# Mutating a nanobody against a Bacillaceae STAS domain protein

The target was a STAS domain-containing protein from Bacillaceae, or possibly one domain of it. The site was mostly helical, with both hydrophobic and basic side chains.

Target sequence: MKKYDINIVNDKNTIEIEVRGSFEEEDVQNFVRDYQSAVSAVNVEDFTLEVDCTNMDILRQEMIPQLENSFKMYKESGFNIVQFNTKSNAILKLQLHRLARNVGMKNAKIVEV

Starting nanobody: QVQLVESGGGLVQAGGSLRLSCAASGFTFDDYIPAWFRRAPGKEREFVAAIDTGDGETFYTDSVKGRFTISRDHAKNTVSLQMNSLRPEDTAVYYCAALPDGWFGVLDLDRAYWGQGTRVTVSA

The predicted pose of the binder on its target:
């Protein structure tokens, strides 16, 4: 079963990402390929990257290096806004806030949905 | 000796206010994320508020947003929780915590420093 979706929504100027489980090495490779394909298809400076974090729990230590790599990739792509959508989970929001700052993602927004 | 000492708890009527304070000794909050947690009778300890020492951004559990304000006094090495518009469901033991500022900002509660707690009782 596919563990993520990446969708270009042109009428919203948005790329939407949903993650549905823990990534193995193959999932990481597939995700990076599909992400780069989506970014190549749009003018990212006009786009929002919207990452669905509504099903995420508090982050564990073993997840963080991989997540940091994803955050670096999001930052380097040059989106207008990188938006992380969460449920009411203040510790997760704090964890995402600090990770975004740590990689220098100044255009990050964490939005409770 | 690493120590966190809470003060300011007590009995208050619904709609009232209390200000909790937490003093750190043996370390400085510069290297940790100050936070407040609480434990209501018969429940697990839950997150209340934290302040990110890097940029001063604050985080609150939904049930206290707009009523509670976390703040830090760098010079006094203290963190405070101003609790306004208190409700009976805010009744709990409130714990000060210092959360590790590790690599990548991931917080592991098993490595947190904890105070002994201060009791807040809100009567109807």
């Amino acid at each position: 079963m596919k563990k993520y979706d990446i969708n270009i929504v042109n009428d919203k100027n948005t790329i939407e990402i949903e993650v549905r489980g823990s990534f193995e090495e193959e999932d990481v490779q597939n995700f990076v390929r599909d992400y780069q394909s989506a970014v190549s298809a749009v003018n990212v400076e006009d786009f929002t990257l919207e990452v669905d974090c509504t099903n995420m729990d508090i982050l564990r230590q073993e997840m963080i290096p991989q997540l940091e790599n994803s955050f670096k990739m999001y930052k380097e792509s040059g989106f207008n806004i990188v938006q992380f959508n969460t449920k009411s989970n203040a510790i997760l929001k704090l964890q995402l806030h600090r990770l975004a700052r740590n990689v220098g993602m100044k255009n990050a927004k964490i939005v409770e949905v | 000796q690493v120590q966190l000492v809470e003060s300011g708890g007590g009995l208050v009527q619904a709609g009232g206010s209390l200000r909790l304070s937490c003093a750190a000794s043996g370390f400085t909050f510069d290297d940790y994320i100050p936070a407040w947690f609480r434990r209501a009778p018969g429940k697990e300890r839950e997150f209340v508020a934290a302040i990110d020492t890097g940029d001063g951004e604050t985080f609150y559990t939904d049930s206290v947003k707009g009523r509670f304000t976390i703040s830090r006094d760098h010079a006094k090495n203290t963190v405070s929780l101003q609790m306004n518009s208190l409700r009976p469901e805010d009744t709990a033991v409130y714990y000060c915590a210092a959360l590790p500022d590790g690599w990548f900002g991931v917080l592991d509660l098993d490595r947190a420093y904890w105070g002994q707690g201060t009791r807040v009782t809100v009567s109807a």

Every structure and binding effect here is a prediction model's presumably sensible guess, and none was measured. Numbering is sequential along each chain. Each mutant was made from the baseline, meaning the best design so far, and compared with it. Residues belong to the nanobody unless marked as the target's.

## Phenylalanine 59 to serine, arginine 111 to glycine

Phe59 in CDR2 lay against target Lys93, Leu94 and His97, while Arg111 in CDR3 had no lasting partner. The mutant was a poorer predicted binder. It could not be placed confidently, perhaps because serine left the ring's space empty.

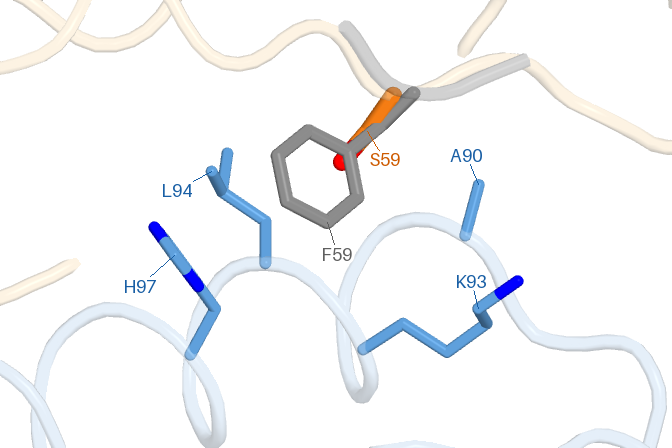
Phenylalanine 59 to serine (old side chain gray, new orange) beside target Ala90, Lys93, Leu94 and His97 (blue). Throughout, dashed lines are the polar contacts of just the one model drawn; some don't hold up in repeat predictions, and the text doesn't count them.

## Glycine 54 to proline, phenylalanine 104 to isoleucine

Gly54 in CDR2 grazed target Arg101, and Phe104 in CDR3 rested on target Ile64 and Glu68. The predicted effect was negative. Proline leaned on target Arg101, while isoleucine met target Ile64 and Leu99 and made a backbone hydrogen bond to target Gln95. These contacts did not explain the loss.

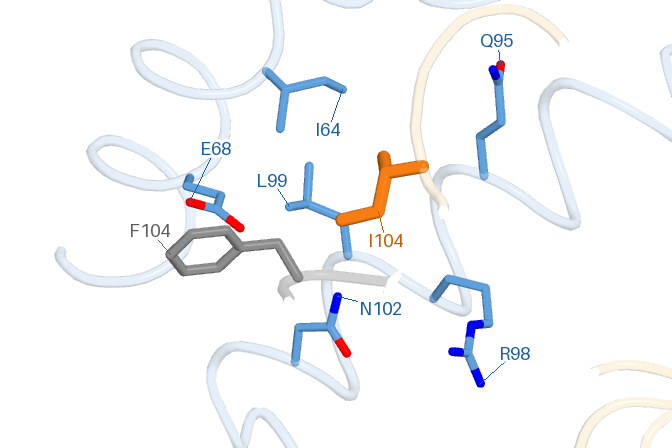
Phenylalanine 104 to isoleucine near target Ile64, Glu68, Gln95 and Leu99, with the old binder overlaid on the new pose.

## Alanine 50 to methionine

Ala50 in CDR2 only just reached target Leu94. Enlarging it was predicted to destabilize the complex. No reliable pose emerged, possibly because methionine lacked room.

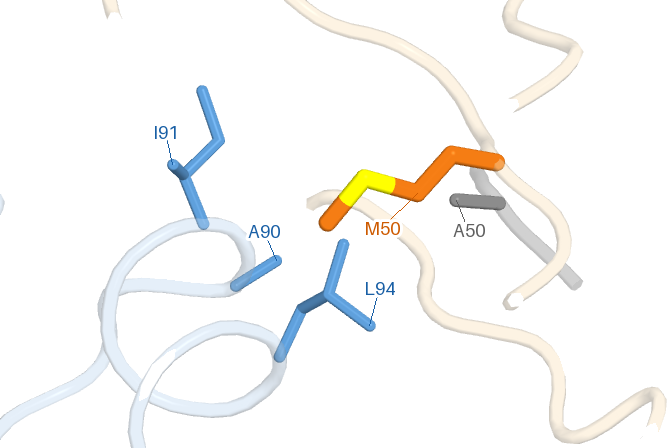
Alanine 50 to methionine beside target Ala90, Ile91 and Leu94.

## Aspartate 52 to leucine, phenylalanine 59 to asparagine

Asp52 in CDR2 formed salt bridges with target Arg98 and Arg101, and Phe59 covered target Lys93, Leu94 and His97. The result was a large predicted loss. The pose became uncertain, plausibly because charge pairing and aromatic packing were removed together.

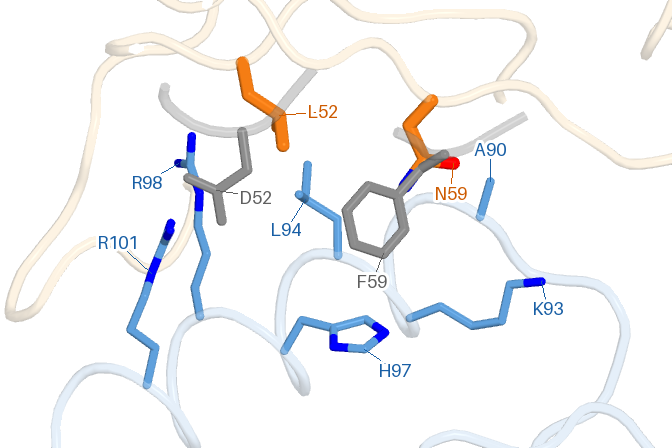
Aspartate 52 to leucine and phenylalanine 59 to asparagine near target Leu94, His97, Arg98 and Arg101.

## Aspartate 52 to phenylalanine

Here Asp52, the partner of target Arg98 and Arg101, changed alone. This gave a poorer predicted binder, with no dependable pose. A bulky neutral ring probably could not replace a compact carboxylate beside two positive charges.

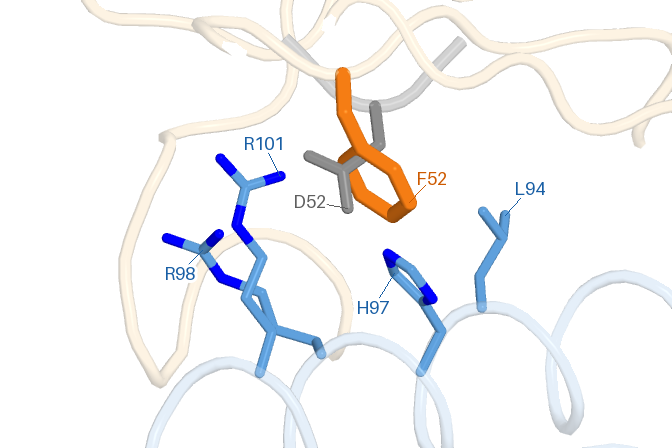
Aspartate 52 to phenylalanine beside target Leu94, His97, Arg98 and Arg101.

## Isoleucine 33 to glutamine, phenylalanine 104 to lysine

Ile33 in CDR1 pressed against target Arg98, and Phe104 against target Ile64 and Glu68. The pair was predicted to destabilize the complex. No convincing pose remained. Losing two hydrophobic side chains may have mattered, but their effects could not be separated.

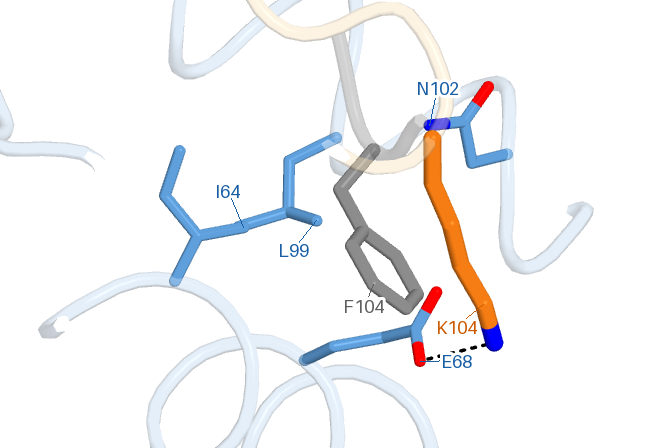
Phenylalanine 104 to lysine near target Ile64, Glu68, Leu99 and Asn102.

## Isoleucine 33 to leucine, glutamate 57 to aspartate, phenylalanine 59 to tyrosine

Ile33 touched target Arg98, while Glu57 in CDR2 and Phe59 shared target His97. The predicted effect was negative. That such conservative mutations left the pose uncertain suggested that exact shape mattered at one or more of these positions.

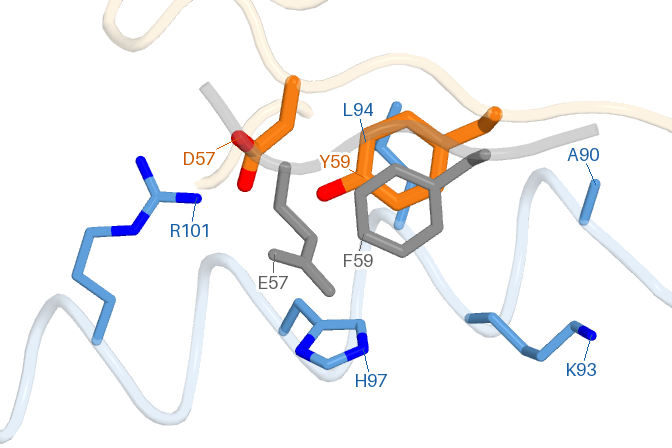
Phenylalanine 59 to tyrosine and glutamate 57 to aspartate near target Lys93, Leu94, His97 and Arg101.

## Phenylalanine 104 to serine

Phe104 sat against target Ile64 and Glu68. Its replacement was predicted to stabilize the complex, and this mutant became the baseline. Serine hydrogen-bonded to target Glu68 and made a backbone hydrogen bond to target Asn102. A small hydroxyl side chain may have suited this partly polar patch better than a ring.

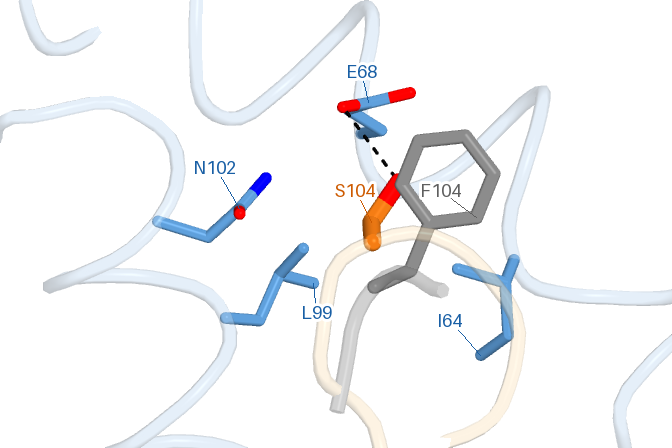
Phenylalanine 104 to serine near target Ile64, Glu68, Leu99 and Asn102.

## Glycine 102 to asparagine, aspartate 108 to isoleucine, leucine 109 to aspartate

In CDR3, Gly102 brushed target Gln61, Asp108 rested on that same residue, and Leu109 met target Ile91. The mutations brought a predicted gain, and all three were carried forward.

Asn102 only grazed target Ile64, and the other two made no lasting contact. However, the pose shifted: Ile33 reached target Leu94, and Asp52 gained packing and a hydrogen bond with target His97. Trp103 left target Gln61 and Ile64, and Ser104 lost its hydrogen bond to target Glu68. The benefit may therefore have come indirectly, from reseating the nanobody.

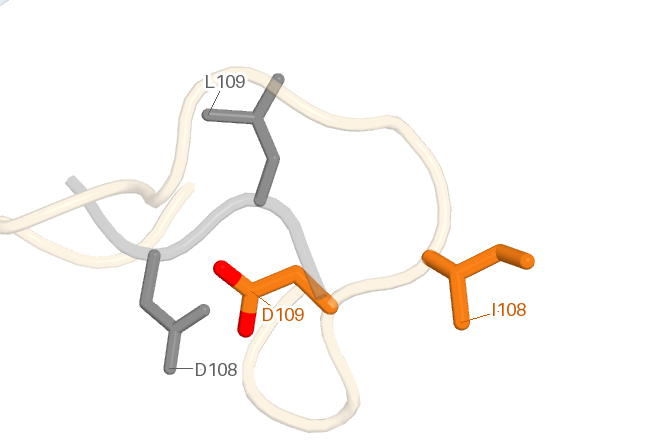
Leucine 109 to aspartate and aspartate 108 to isoleucine, with the old binder overlaid on the new pose and no target residue close enough to draw.

## Aspartate 101 to serine, tryptophan 103 to threonine, glycine 105 to tryptophan

In CDR3, Asp101 paired with target Arg98 and hydrogen-bonded to target Asn102. Trp103 covered target Ile91 and Leu94, while Gly105 skimmed target Ile58, Ile91 and Gln95. The mutant was a poorer predicted binder.

In a shifted pose, Ser101 and Thr103 hardly reached the target, and Trp105 met target Ile64. That contact probably could not repay the lost salt bridge and hydrophobic packing.

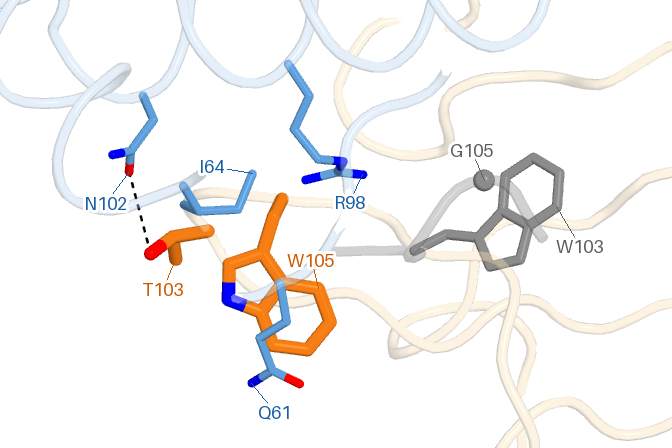
Tryptophan 103 to threonine and glycine 105 to tryptophan near target Gln61, Ile64, Arg98 and Asn102, with the old binder overlaid on the new pose.

## Isoleucine 33 to leucine, phenylalanine 59 to leucine, arginine 111 to tyrosine

Ile33 contacted target Leu94 and Arg98, Phe59 covered target Lys93, Leu94 and His97, and Arg111 grazed target Gln61. The predicted effect was strongly negative. No trustworthy pose was found, hinting that hydrophobicity alone was insufficient at 33 or 59, although Tyr111 could have contributed.

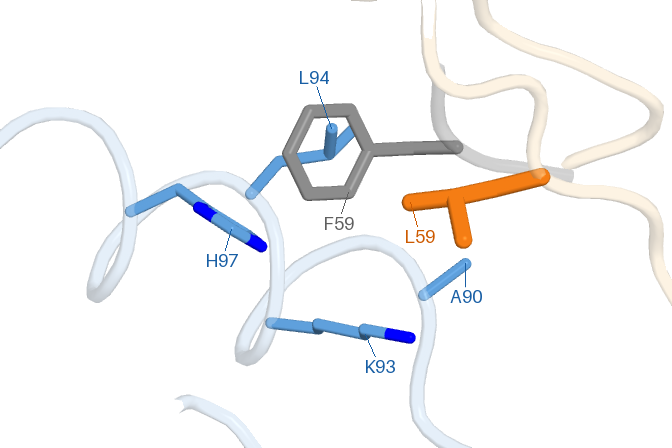
Phenylalanine 59 to leucine beside target Ala90, Lys93, Leu94 and His97.

## Asparagine 102 to tyrosine, tryptophan 103 to phenylalanine

The nanobody's Asn102 brushed target Ile64. Trp103 lay on target Ile91 and Leu94, with a backbone hydrogen bond to target Gln95. A predicted loss followed.

Phe103 kept those interactions, and Tyr102 added hydrogen bonds to target Glu68 and Asn102 and packing against target Leu99. The contacts thus offered no clear explanation.

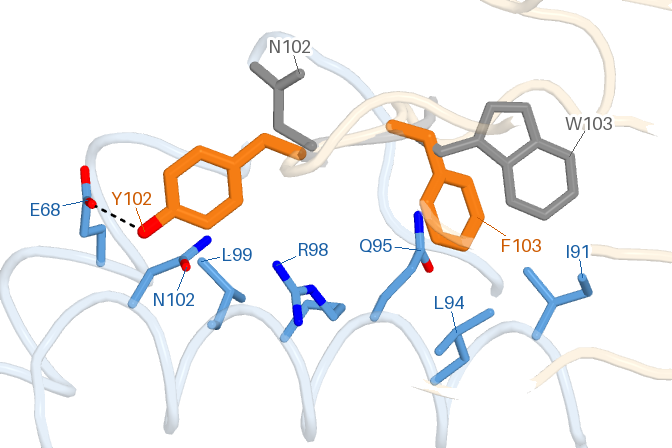
Tryptophan 103 to phenylalanine and asparagine 102 to tyrosine near target Glu68, Ile91, Leu94, Gln95, Leu99 and Asn102.

## Alanine 50 to methionine, revisited

Ala50 still made only glancing contact with target Leu94. On this baseline, methionine was predicted to destabilize the complex severely. It pressed against target Ile91 and Leu94, and some neighboring contacts were added, but Asp101 lost its hydrogen bond to target Asn102. Crowding could account for both results at this position.

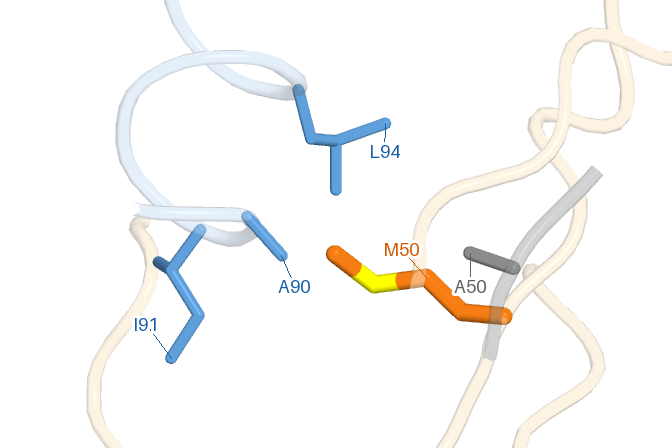
Alanine 50 to methionine near target Ala90, Ile91 and Leu94.

## Glycine 54 to tyrosine, phenylalanine 59 to tyrosine, tryptophan 103 to histidine

Gly54 skimmed target Arg101, while Phe59 and Trp103 covered target Leu94 and its neighbors. This mutant was a far poorer predicted binder.

The pose moved, with Tyr54 against target Arg101. Tyr59 retained only target Leu94, and His103 traded hydrophobic packing for a backbone hydrogen bond to target Asn102. Ile33 also lost target Leu94, and Asp52 lost target His97. A loosened grip on this helix was the likely cause.

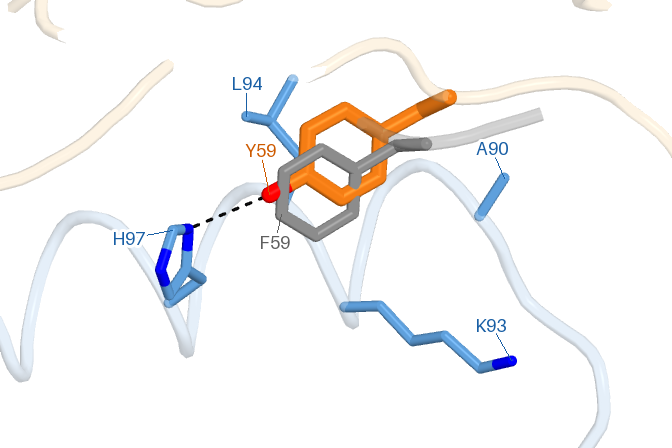
Phenylalanine 59 to tyrosine beside target Ala90, Lys93, Leu94 and His97.

## Leucine 107 to valine, isoleucine 108 to aspartate

Neither CDR3 residue had a consistent partner on the target. The predicted effect was positive, and the mutant became the baseline, restoring the original Asp108. The new residues made no consistent contact either, so the interface did not explain the gain. A change in the loop's preferred shape was one possibility.

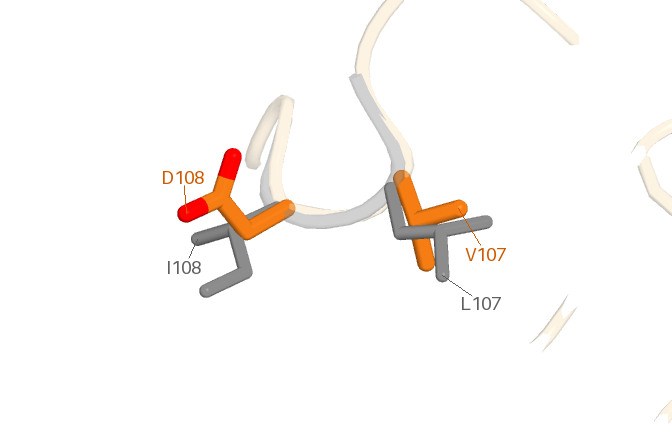
Leucine 107 to valine and isoleucine 108 to aspartate, with no target residue close enough to draw.

## Glycine 54 to tyrosine, phenylalanine 59 to isoleucine

Gly54 grazed target Arg101, and Phe59 spanned target Lys93, Leu94 and His97. The pair gave a predicted loss. Ile59 touched target Ala90, Lys93 and Leu94 but missed the histidine. Tyr54 leaned on target Arg98, and Asp52 lost its salt bridge to target Arg101. Either missing interaction might have been responsible.

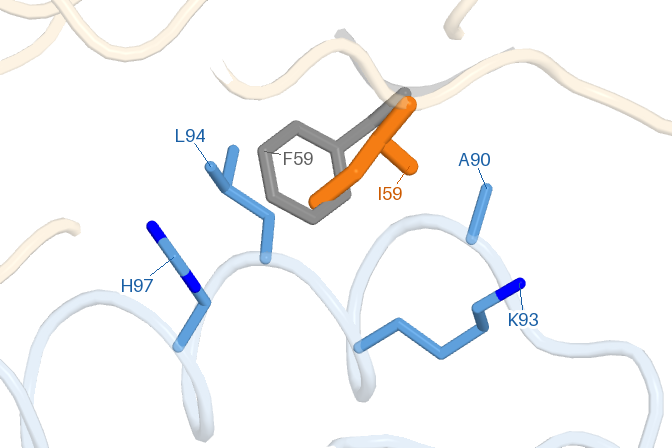
Phenylalanine 59 to isoleucine beside target Ala90, Lys93, Leu94 and His97.

## The final design and what the target wants

The best design carried glycine 102 to asparagine, phenylalanine 104 to serine, leucine 107 to valine and leucine 109 to aspartate. It was a far better predicted binder than the start, with a confidently modelled interface.

Final nanobody: QVQLVESGGGLVQAGGSLRLSCAASGFTFDDYIPAWFRRAPGKEREFVAAIDTGDGETFYTDSVKGRFTISRDHAKNTVSLQMNSLRPEDTAVYYCAALPDNWSGVVDDDRAYWGQGTRVTVSA

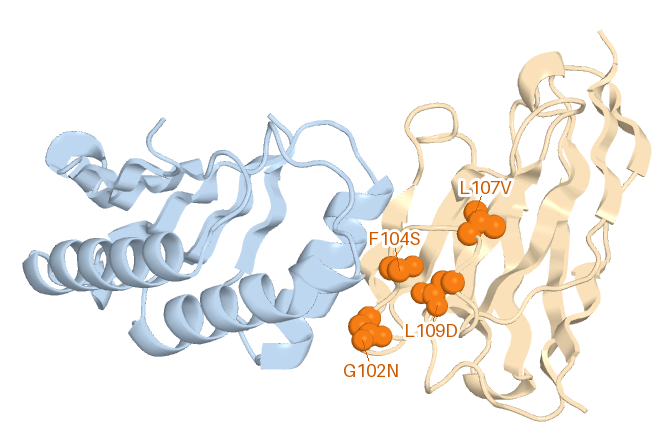
The final complex, with the target pale blue, the nanobody pale orange and side chains that differ from the start as orange spheres.

The predictions favored aspartates at 52, 55 and 101 facing target Arg98 and Arg101. They also favored hydrophobic cover from Ile33, framework Phe47, Phe59 and Trp103 over the patch formed by target Ala90, Ile91 and Leu94. Of these positions, only 52 was mutated alone, and the case for 47 and 55 rested on contacts only.

Small side chains were preferred elsewhere: alanine at 50 and serine at 104. The changes to avoid, by these predictions, were adding bulk at 50, putting a hydrophobic residue at 52, and combinations that replaced Ile33, Phe59 or Trp103, even with close chemical relatives.